# A nanobody against a Kordiimonas Hpt domain

The surface covered by this nanobody is a helical face of an Hpt domain-containing protein from Kordiimonas. Methionine, valine, leucine and phenylalanine side chains lie there alongside serines and charged residues.

Target sequence: MGDTYPVFDESVFERMKSDVGDDVALMLLGSLQGEIGKGAVALRQHFIAQDYHMLENQAHALKSAVRSFGAMKLGEACLELEMAGKENRSWSELEQLLNDFESVSDETLSALKQ

Starting nanobody, 122 residues: QVQLVESGGGLVQAGASLRLSCAASGSISGSGIGVFGWYRQAPGKQRELVAAIIRFSPNTNYADSVKGRFTISRDRAKNMVYLQMNSLKPEDTAVYYCNFVQAADDEFESSWGQGTQVTVSS

The two are predicted to dock like this:
């Protein structure tokens, strides 16, 4: 489908390895995994607090980080949360987007652990 | 872009110590994803990783040839990274480069210093 985003574009990681070597590339990937975990916890906390601004900002930051590594499906889920927060959409819609984000986050983390 | 300035290179006798410093400035991302590295390149050889450290974590990596002799460290507040080089050998002779890799603007960004020469005489 034209809007299907890859869970993990390995070509990005291969270029990273070519530039800095396998060991540094793996250190960077581990750092990303940590940021995804912390970001997911923070997003849920901001949703519980019904804090549109903090939710938008957290989603924006995580979007940039995951796209940098080619995790484009999770990047899209972050974008949806960012825009929903920016637009002050209903908390029912935000919960659905957050549930979808959490599902994609788990899928992405599983793909990164290979 | 991140700018990196190395210092501390020079000519020393085998067995001596040197400390390299690298100051990072410029557009350092707030993403929390970053790795500082020291690489070296001897004439006619490929650039090789010497040591690396995660910007916000004590996690490190060392080349086998330098383990026990070299120590990487950083000052997180000042965006400085250091390489303490002890028990230097002639085979450590190389240009040493500081490197910083970060996630920025939907891409990763790799920045390199100009290098500092380390020469170890026998």
């Amino acid at each position: 489908m034209g809007d299907t985003y890859p869970v993990f574009d390995e070509s990005v990681f291969e270029r990273m390895k070519s530039d800095v070597g396998d060991d540094v590339a793996l250190m960077l990937l581990g750092s990303l995994q940590g940021e995804i975990g912390k970001g997911a916890v923070a997003l849920r906390q901001h949703f519980i607090a019904q804090d549109y601004h903090m939710l938008e900002n957290q989603a924006h930051a995580l979007k940039s980080a995951v796209r940098s590594f080619g995790a484009m499906k999770l990047g899209e889920a972050c974008l949806e949360l960012e825009m929903a927060g920016k637009e002050n959409r209903s908390w029912s819609e935000l919960e659905q987007l957050l549930n979808d984000f959490e599902s994609v986050s788990d899928e992405t983390l599983s793909a990164l652990k290979q | 872009q991140v700018q990196l300035v190395e210092s501390g290179g020079g000519l020393v006798q085998a067995g001596a110590s040197l400390r390299l410093s690298c100051a990072a400035s410029g557009s350092i991302s707030g993403s929390g994803i970053g790795v500082f590295g020291w690489y070296r390149q001897a004439p006619g050889k490929q650039r090789e990783l010497v040591a690396a450290i995660i910007r916000f974590s004590p996690n490190t990596n060392y080349a086998d040839s330098v383990k026990g002799r070299f120590t990487i460290s950083r000052d997180r507040a000042k965006n400085m990274v250091y390489l303490q080089m002890n028990s230097l050998k002639p085979e450590d002779t190389a240009v040493y480069y500081c490197n910083f890799v970060q996630a920025a603007d939907d891409e990763f960004e790799s920045s390199w210093g100009q290098g500092t020469q380390v020469t170890v005489s026998s």

Numbering runs sequentially along each chain and follows no antibody scheme. All structures and binding outcomes here come from computation, and none from measurement. Each trial alters the running best, initially the starting nanobody, and is compared with it.

## Ile33 to Arg

The binder's Ile33, in CDR1, lies against target Ser31, Leu32, Glu35, Ala65 and Phe69. Substituting arginine is predicted to impair binding severely. The model finds no reliable placement for the variant. Although Glu35 offers an opposite charge, much of this patch is nonpolar and probably accommodates a long, charged side chain poorly.

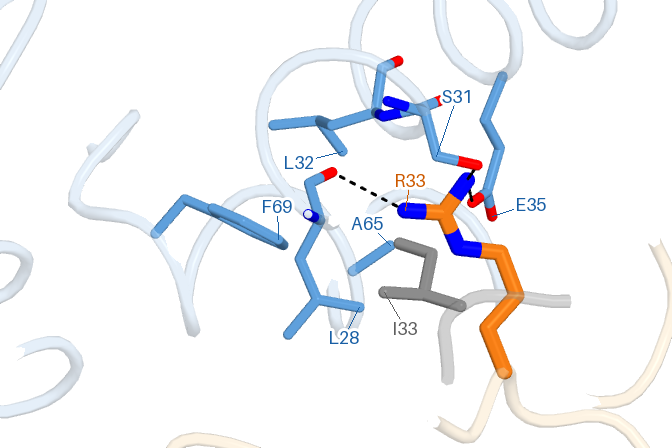
Ile33 to Arg near target Leu32, Glu35 and Phe69, with the old side chain gray, the new one orange and target residues blue. Throughout, dashed lines are the polar contacts of just the one model drawn; some don't hold up in repeat predictions, and the text doesn't count them.

## Ala52 to Trp

In CDR2, the binder's Ala52 rests against target Met27. With tryptophan here, the nanobody is far less likely to bind, by the model. Its position on the target becomes uncertain, plausibly because a double ring cannot fit where a methyl group sat.

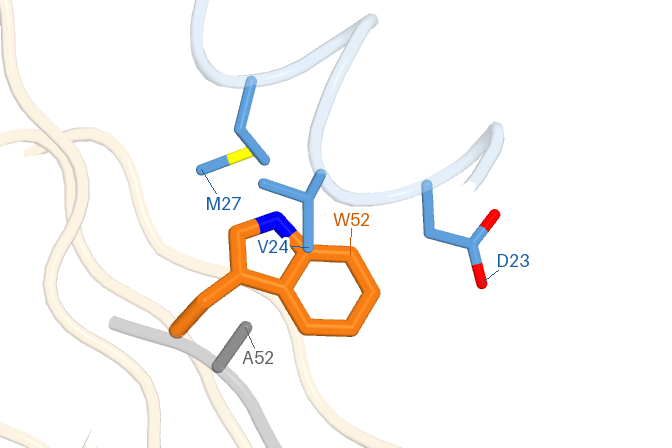
Ala52 to Trp, with target Asp23, Val24 and Met27.

## Glu107 to Arg

The binder's Glu107, in CDR3, makes a backbone hydrogen bond with target Ser68. The arginine variant scores about level with the running best and is not kept. The bond survives the charge reversal, as one might expect when the side chain takes no part in it.

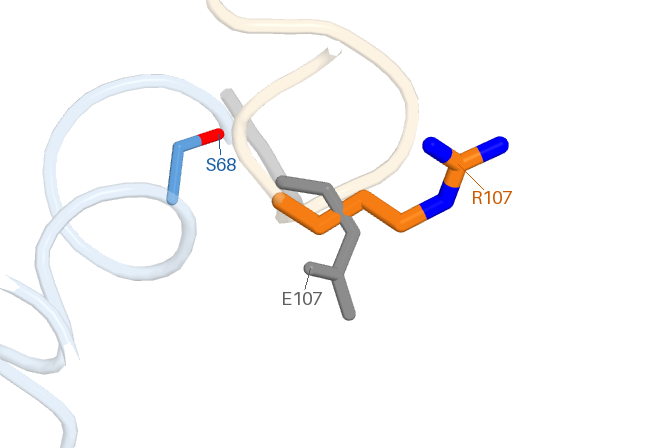
Glu107 to Arg, beside target Ser68.

## Asp106 to Gly and Phe108 to Leu

Both positions are in the binder's CDR3. Asp106 forms a salt bridge with target Arg67, while Phe108 contacts target Arg15 and Met16. Together, the substitutions leave predicted binding essentially unchanged, and the pair is set aside.

Gly106 gives up the salt bridge and bonds through its backbone to target Ser68, while Leu108 meets target Met16 and Asp19. Binder Ala104 and Asp105 gain backbone hydrogen bonds to target Ser68 and Ser64, respectively, and binder Ser31 reaches target Ala65. Binder Tyr39 and Glu107 lose their hydrogen bonds. Gains and losses may cancel.

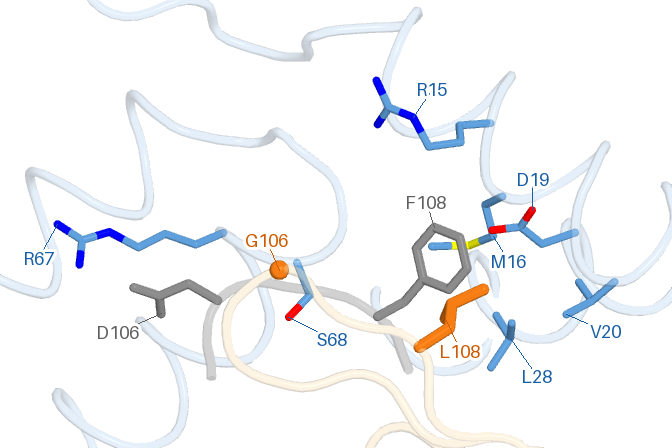
Asp106 to Gly and Phe108 to Leu, with target residues including Met16, Asp19, Arg67 and Ser68.

## Ala104 to Leu

The binder's Ala104, also in CDR3, only grazes target Ser64 and Ser68. Leucine makes no appreciable difference to predicted binding, so alanine stays. The larger side chain merely brushes Ser68 and apparently finds no nonpolar surface to cover.

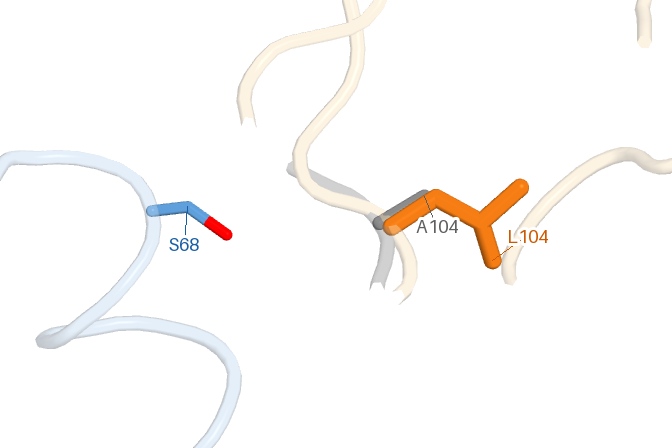
Ala104 to Leu, near target Ser68.

## Ala52 to Glu and Val101 to Pro

The binder's Ala52 touches target Met27, and its Val101, in CDR3, touches target Leu28. The double variant scores far below the running best. No dependable complex emerges. A charge beside methionine could be costly, and proline could distort the start of CDR3, but this trial cannot divide the blame.

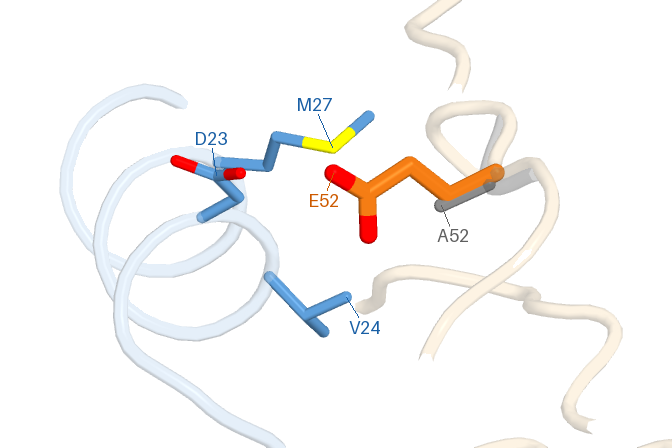
Ala52 to Glu, with the variant laid onto the earlier design's pose near target Asp23, Val24 and Met27.

## Glu107 to Ser

The binder's Glu107 again offers its backbone to target Ser68. With serine, the nanobody is about as likely to bind as before, by the model, and glutamate remains. The backbone bond persists, although binder Tyr39 loses its hydrogen bond to the backbone of target Val20. Acidic, basic and small polar side chains all seem acceptable at position 107.

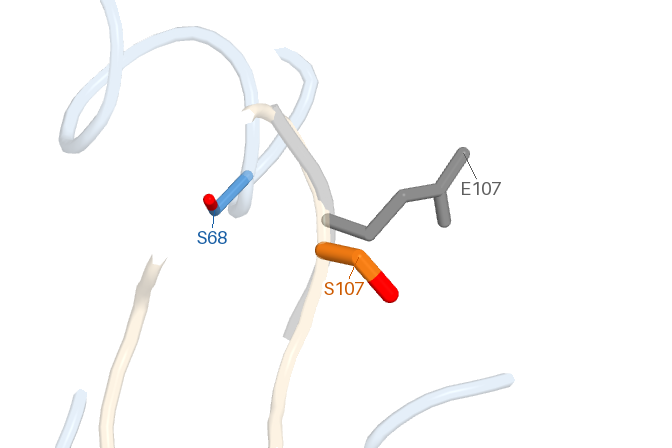
Glu107 to Ser, beside target Ser68.

## Phe108 to Leu

This time the binder's Phe108, which lies against target Arg15 and Met16, changes alone. The variant is predicted to bind more tightly and becomes the running best.

Leu108 keeps Met16 and trades Arg15 for target Ser68 and Phe69. A branched aliphatic side chain may settle between Met16 and Phe69 more easily than a flat ring. The same leucine brought no net gain alongside Gly106, which suggests that replacing Asp106 offset its benefit.

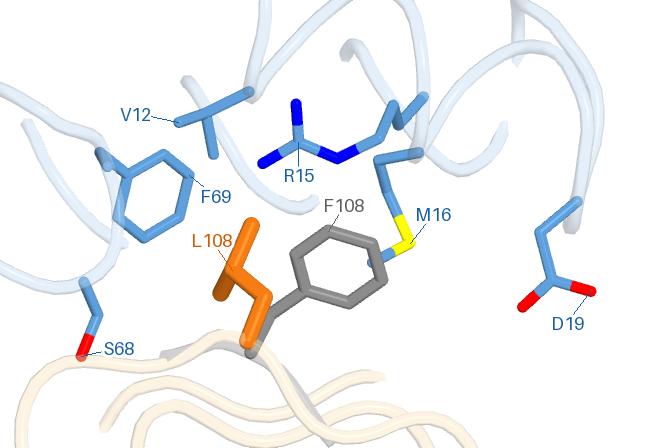
Phe108 to Leu, with target residues including Arg15, Met16, Ser68 and Phe69.

## Leu108 to Arg

The binder's Leu108 now sits among target Met16, Ser68 and Phe69. Arginine in its place is predicted to weaken binding sharply, so leucine stays. Arg108 still touches Met16 and forms a salt bridge with target Asp19, but leaves Ser68 and Phe69. The ion pair seems a poor exchange for close nonpolar packing.

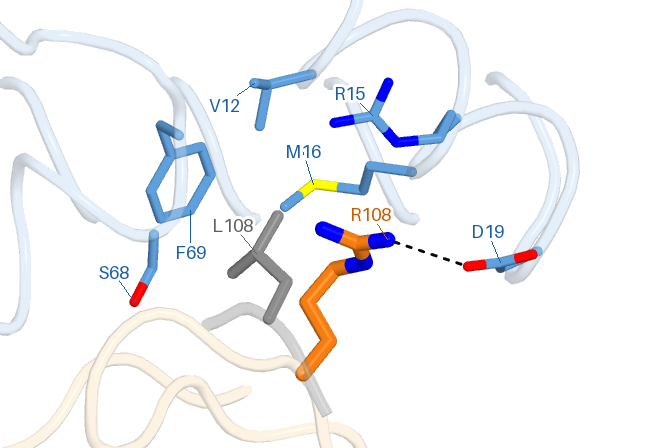
Leu108 to Arg, with target residues including Met16, Asp19 and Phe69.

## Gly32 to Asn and Ile33 to Tyr

In the binder's CDR1, Gly32 makes a backbone hydrogen bond with target Ser31, and Ile33 contacts target Leu32, Glu35, Ala65 and Phe69. This pair of substitutions scores below the running best and is dropped.

Asn32 lies against Glu35 and hydrogen-bonds to it, in place of the bond to Ser31. Tyr33 touches Ser31, Ala65 and Phe69 but leaves Leu32 and Glu35. Poorer packing around Leu32 could explain the decline, though either substitution may be responsible.

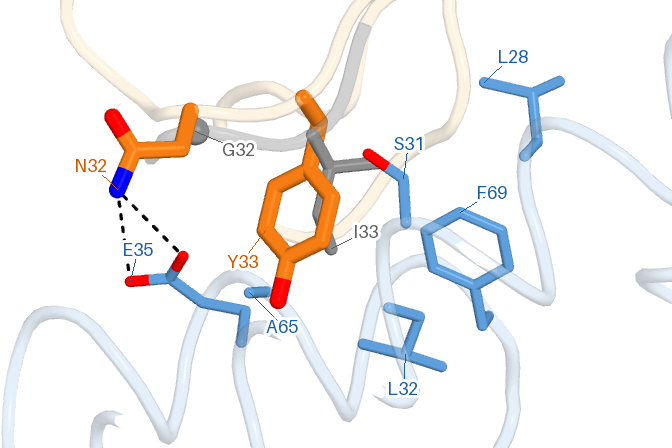
Gly32 to Asn and Ile33 to Tyr, with target residues including Ser31, Leu32, Glu35 and Phe69.

## Ala52 to Pro

Here proline replaces the binder's Ala52, the neighbor of target Met27. Predicted binding holds roughly steady, and the substitution is not adopted. Pro52 keeps the Met27 contact, although binder Val35 and Asn61 lose theirs, and Asn61 also leaves target Asp23. Proline is compact and nonpolar, which may be why it is tolerated where tryptophan is not.

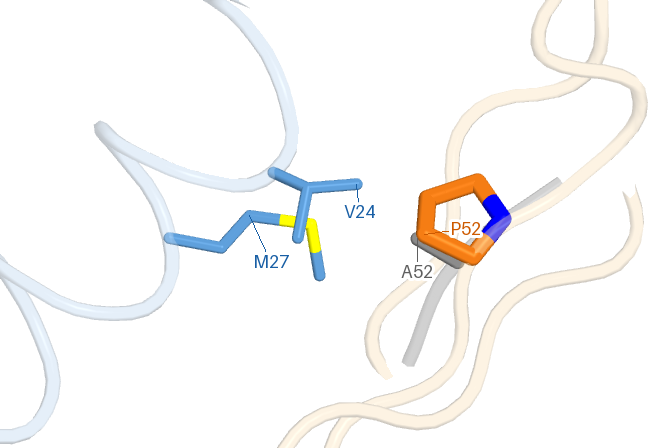
Ala52 to Pro, with target Val24 and Met27.

## Gly34 to Val and Val35 to Tyr

The binder's Gly34 lightly brushes target Leu28, while the next CDR1 residue, Val35, nestles against target Val24, Met27 and Leu28. Changing both makes binding much less likely, by the model. The variant has no trustworthy docked position. Added bulk may crowd the target helix, or the loop may need glycine's flexibility, and the two possibilities cannot be separated here.

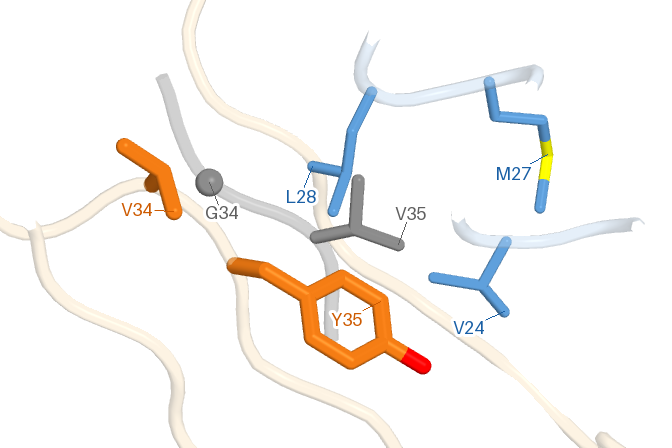
Gly34 to Val and Val35 to Tyr, with target Val24, Met27 and Leu28.

## Ser110 to Ala

The binder's Ser110, late in CDR3, hydrogen-bonds to target Asp19. Alanine scores much the same, and serine is retained. Ala110 has no persistent contact with the target, so the lost bond appears to contribute little, perhaps because water can satisfy the aspartate instead.

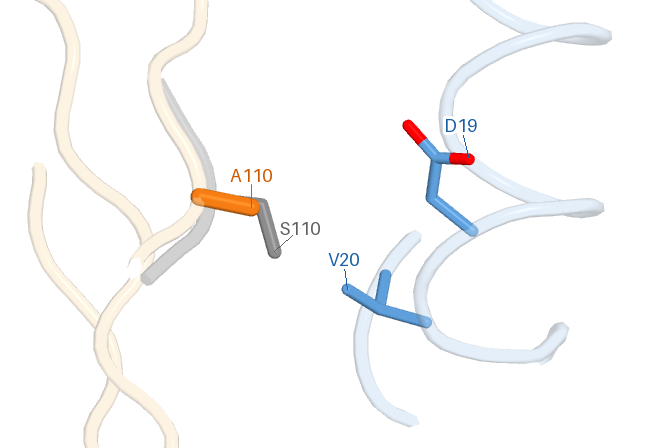
Ser110 to Ala, near target Asp19 and Val20.

## Thr60 to Val

In CDR2, the binder's Thr60 makes only glancing contact with target Met27. Valine is predicted neither to improve nor to impair binding, and is not carried forward. It is similar in shape and just as marginal to Met27, so its extra hydrophobicity probably goes unused.

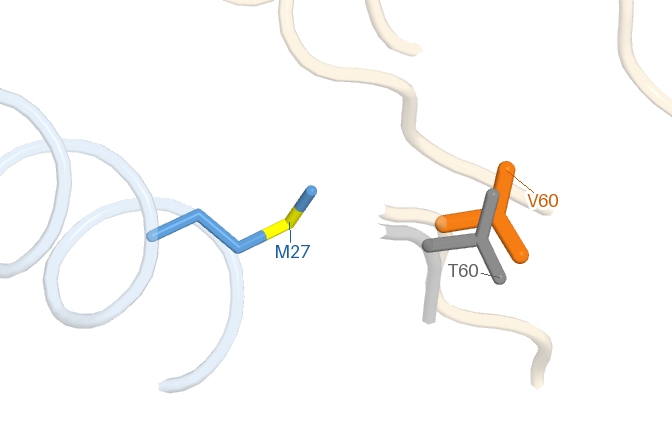
Thr60 to Val, near target Met27.

## Ala52 to Gln

The binder's Ala52, still against target Met27, is now replaced by glutamine. The variant is predicted to bind far more weakly and is discarded.

Gln52 contacts target Val24 instead of Met27. Binder Leu49 loses Val24, binder Asn61 loses target Asp23, and binder Tyr39 loses its hydrogen bond to target Val20. A longer side chain seems to push the partners out of alignment. Across the variants at position 52, only the compact alanine and proline appear to fit.

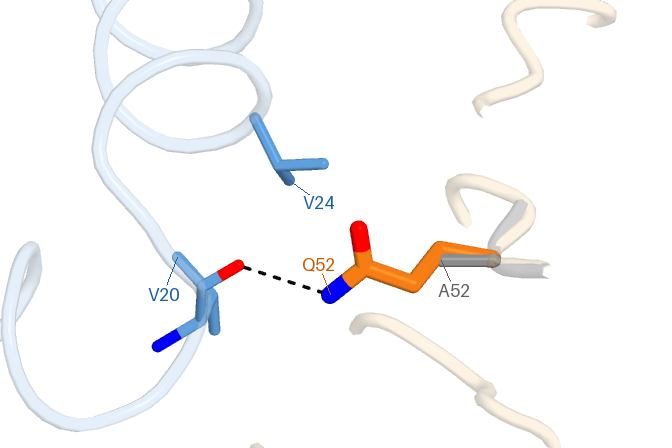
Ala52 to Gln, with the old binder laid onto the new pose near target Val20 and Val24.

## Ile54 to Phe

The binder's Ile54, in CDR2, also leans on target Met27. Phenylalanine is predicted to improve binding, and this variant, which retains Leu108, becomes the running best.

Phe54 keeps the same partner. Elsewhere, binder Asp106 gains a hydrogen bond to target Ser64, while binder Asn61 leaves Met27. Aromatic rings often associate favorably with methionine sulfur, and position 54 seems to have room for one, though the distant new bond may also contribute.

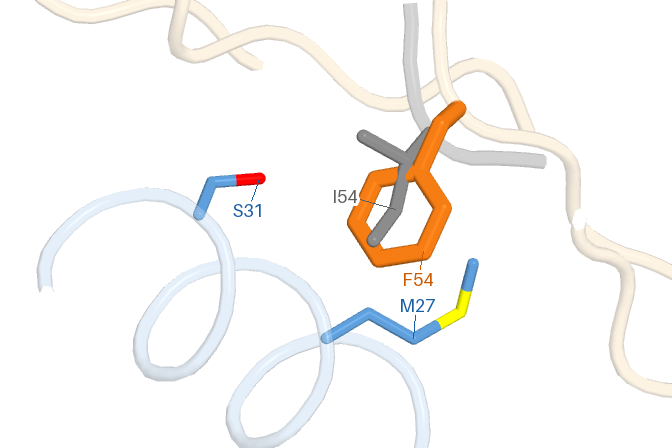
Ile54 to Phe, with target Met27 and Ser31.

## Gly30 to Ser and Gly32 to Pro

In the binder's CDR1, Gly30 has no lasting target contact, and Gly32 at this stage only skims target Ser31 and Glu35. With both substitutions, the design scores above the running best and replaces it.

Pro32 rests against Glu35, while Ser30 still makes no steady contact. Replacing two flexible glycines may help hold the loop in its bound shape, and the proline ring adds contact surface. Neither substitution is tested alone, so the credit belongs to the pair.

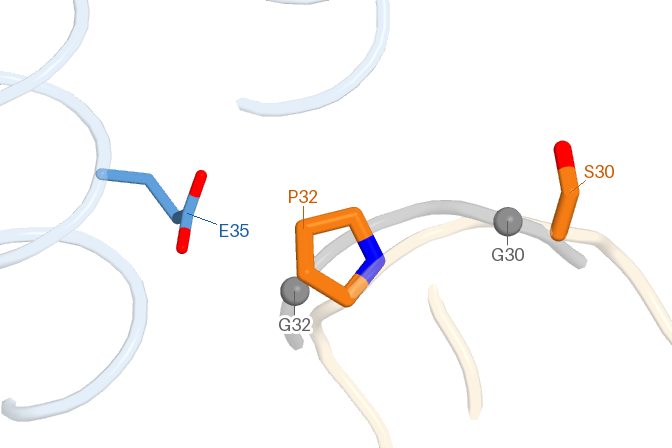
Gly30 to Ser and Gly32 to Pro, with target Glu35.

## The resulting design

The overall best combines Gly30 to Ser, Gly32 to Pro, Ile54 to Phe and Phe108 to Leu. It is predicted to bind far more tightly than the starting nanobody, and its interface is modelled with confidence.

Final sequence: QVQLVESGGGLVQAGASLRLSCAASGSISSSPIGVFGWYRQAPGKQRELVAAIFRFSPNTNYADSVKGRFTISRDRAKNMVYLQMNSLKPEDTAVYYCNFVQAADDELESSWGQGTQVTVSS

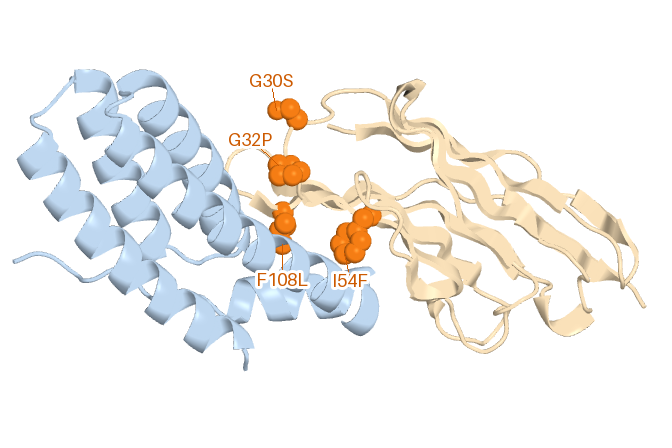
The whole final complex, with the target pale blue, the binder pale orange and side chains that differ from the start as orange spheres.

## What this target wants from a binder

The predictions favor closely fitted nonpolar side chains. Binder Ile33 covers target Leu32 and Phe69, and Leu108 lies against target Met16 and Phe69. Around target Met27, a compact residue suits binder position 52, while position 54 benefits from an aromatic ring. Binder Val35 and Val101 meet target Leu28, though neither is tested alone. In CDR1, Ser30 and Pro32 are favored together.

Polar contacts complete the modelled interface. Binder Tyr39 and Arg47 bond to the backbone of target Val20 and Asp19, respectively, and binder Trp112 also bonds to Asp19. Binder Asp106 engages target Ser64 and Arg67 and is probably worth keeping. Binder positions 60, 104, 107 and 110 are indifferent to the substitutions tried.

The predictions disfavor arginine at binder positions 33 and 108, long or bulky side chains at 52, and enlarging 34 and 35 together. On this surface, a new salt bridge or hydrogen bond is not expected to make up for lost nonpolar packing.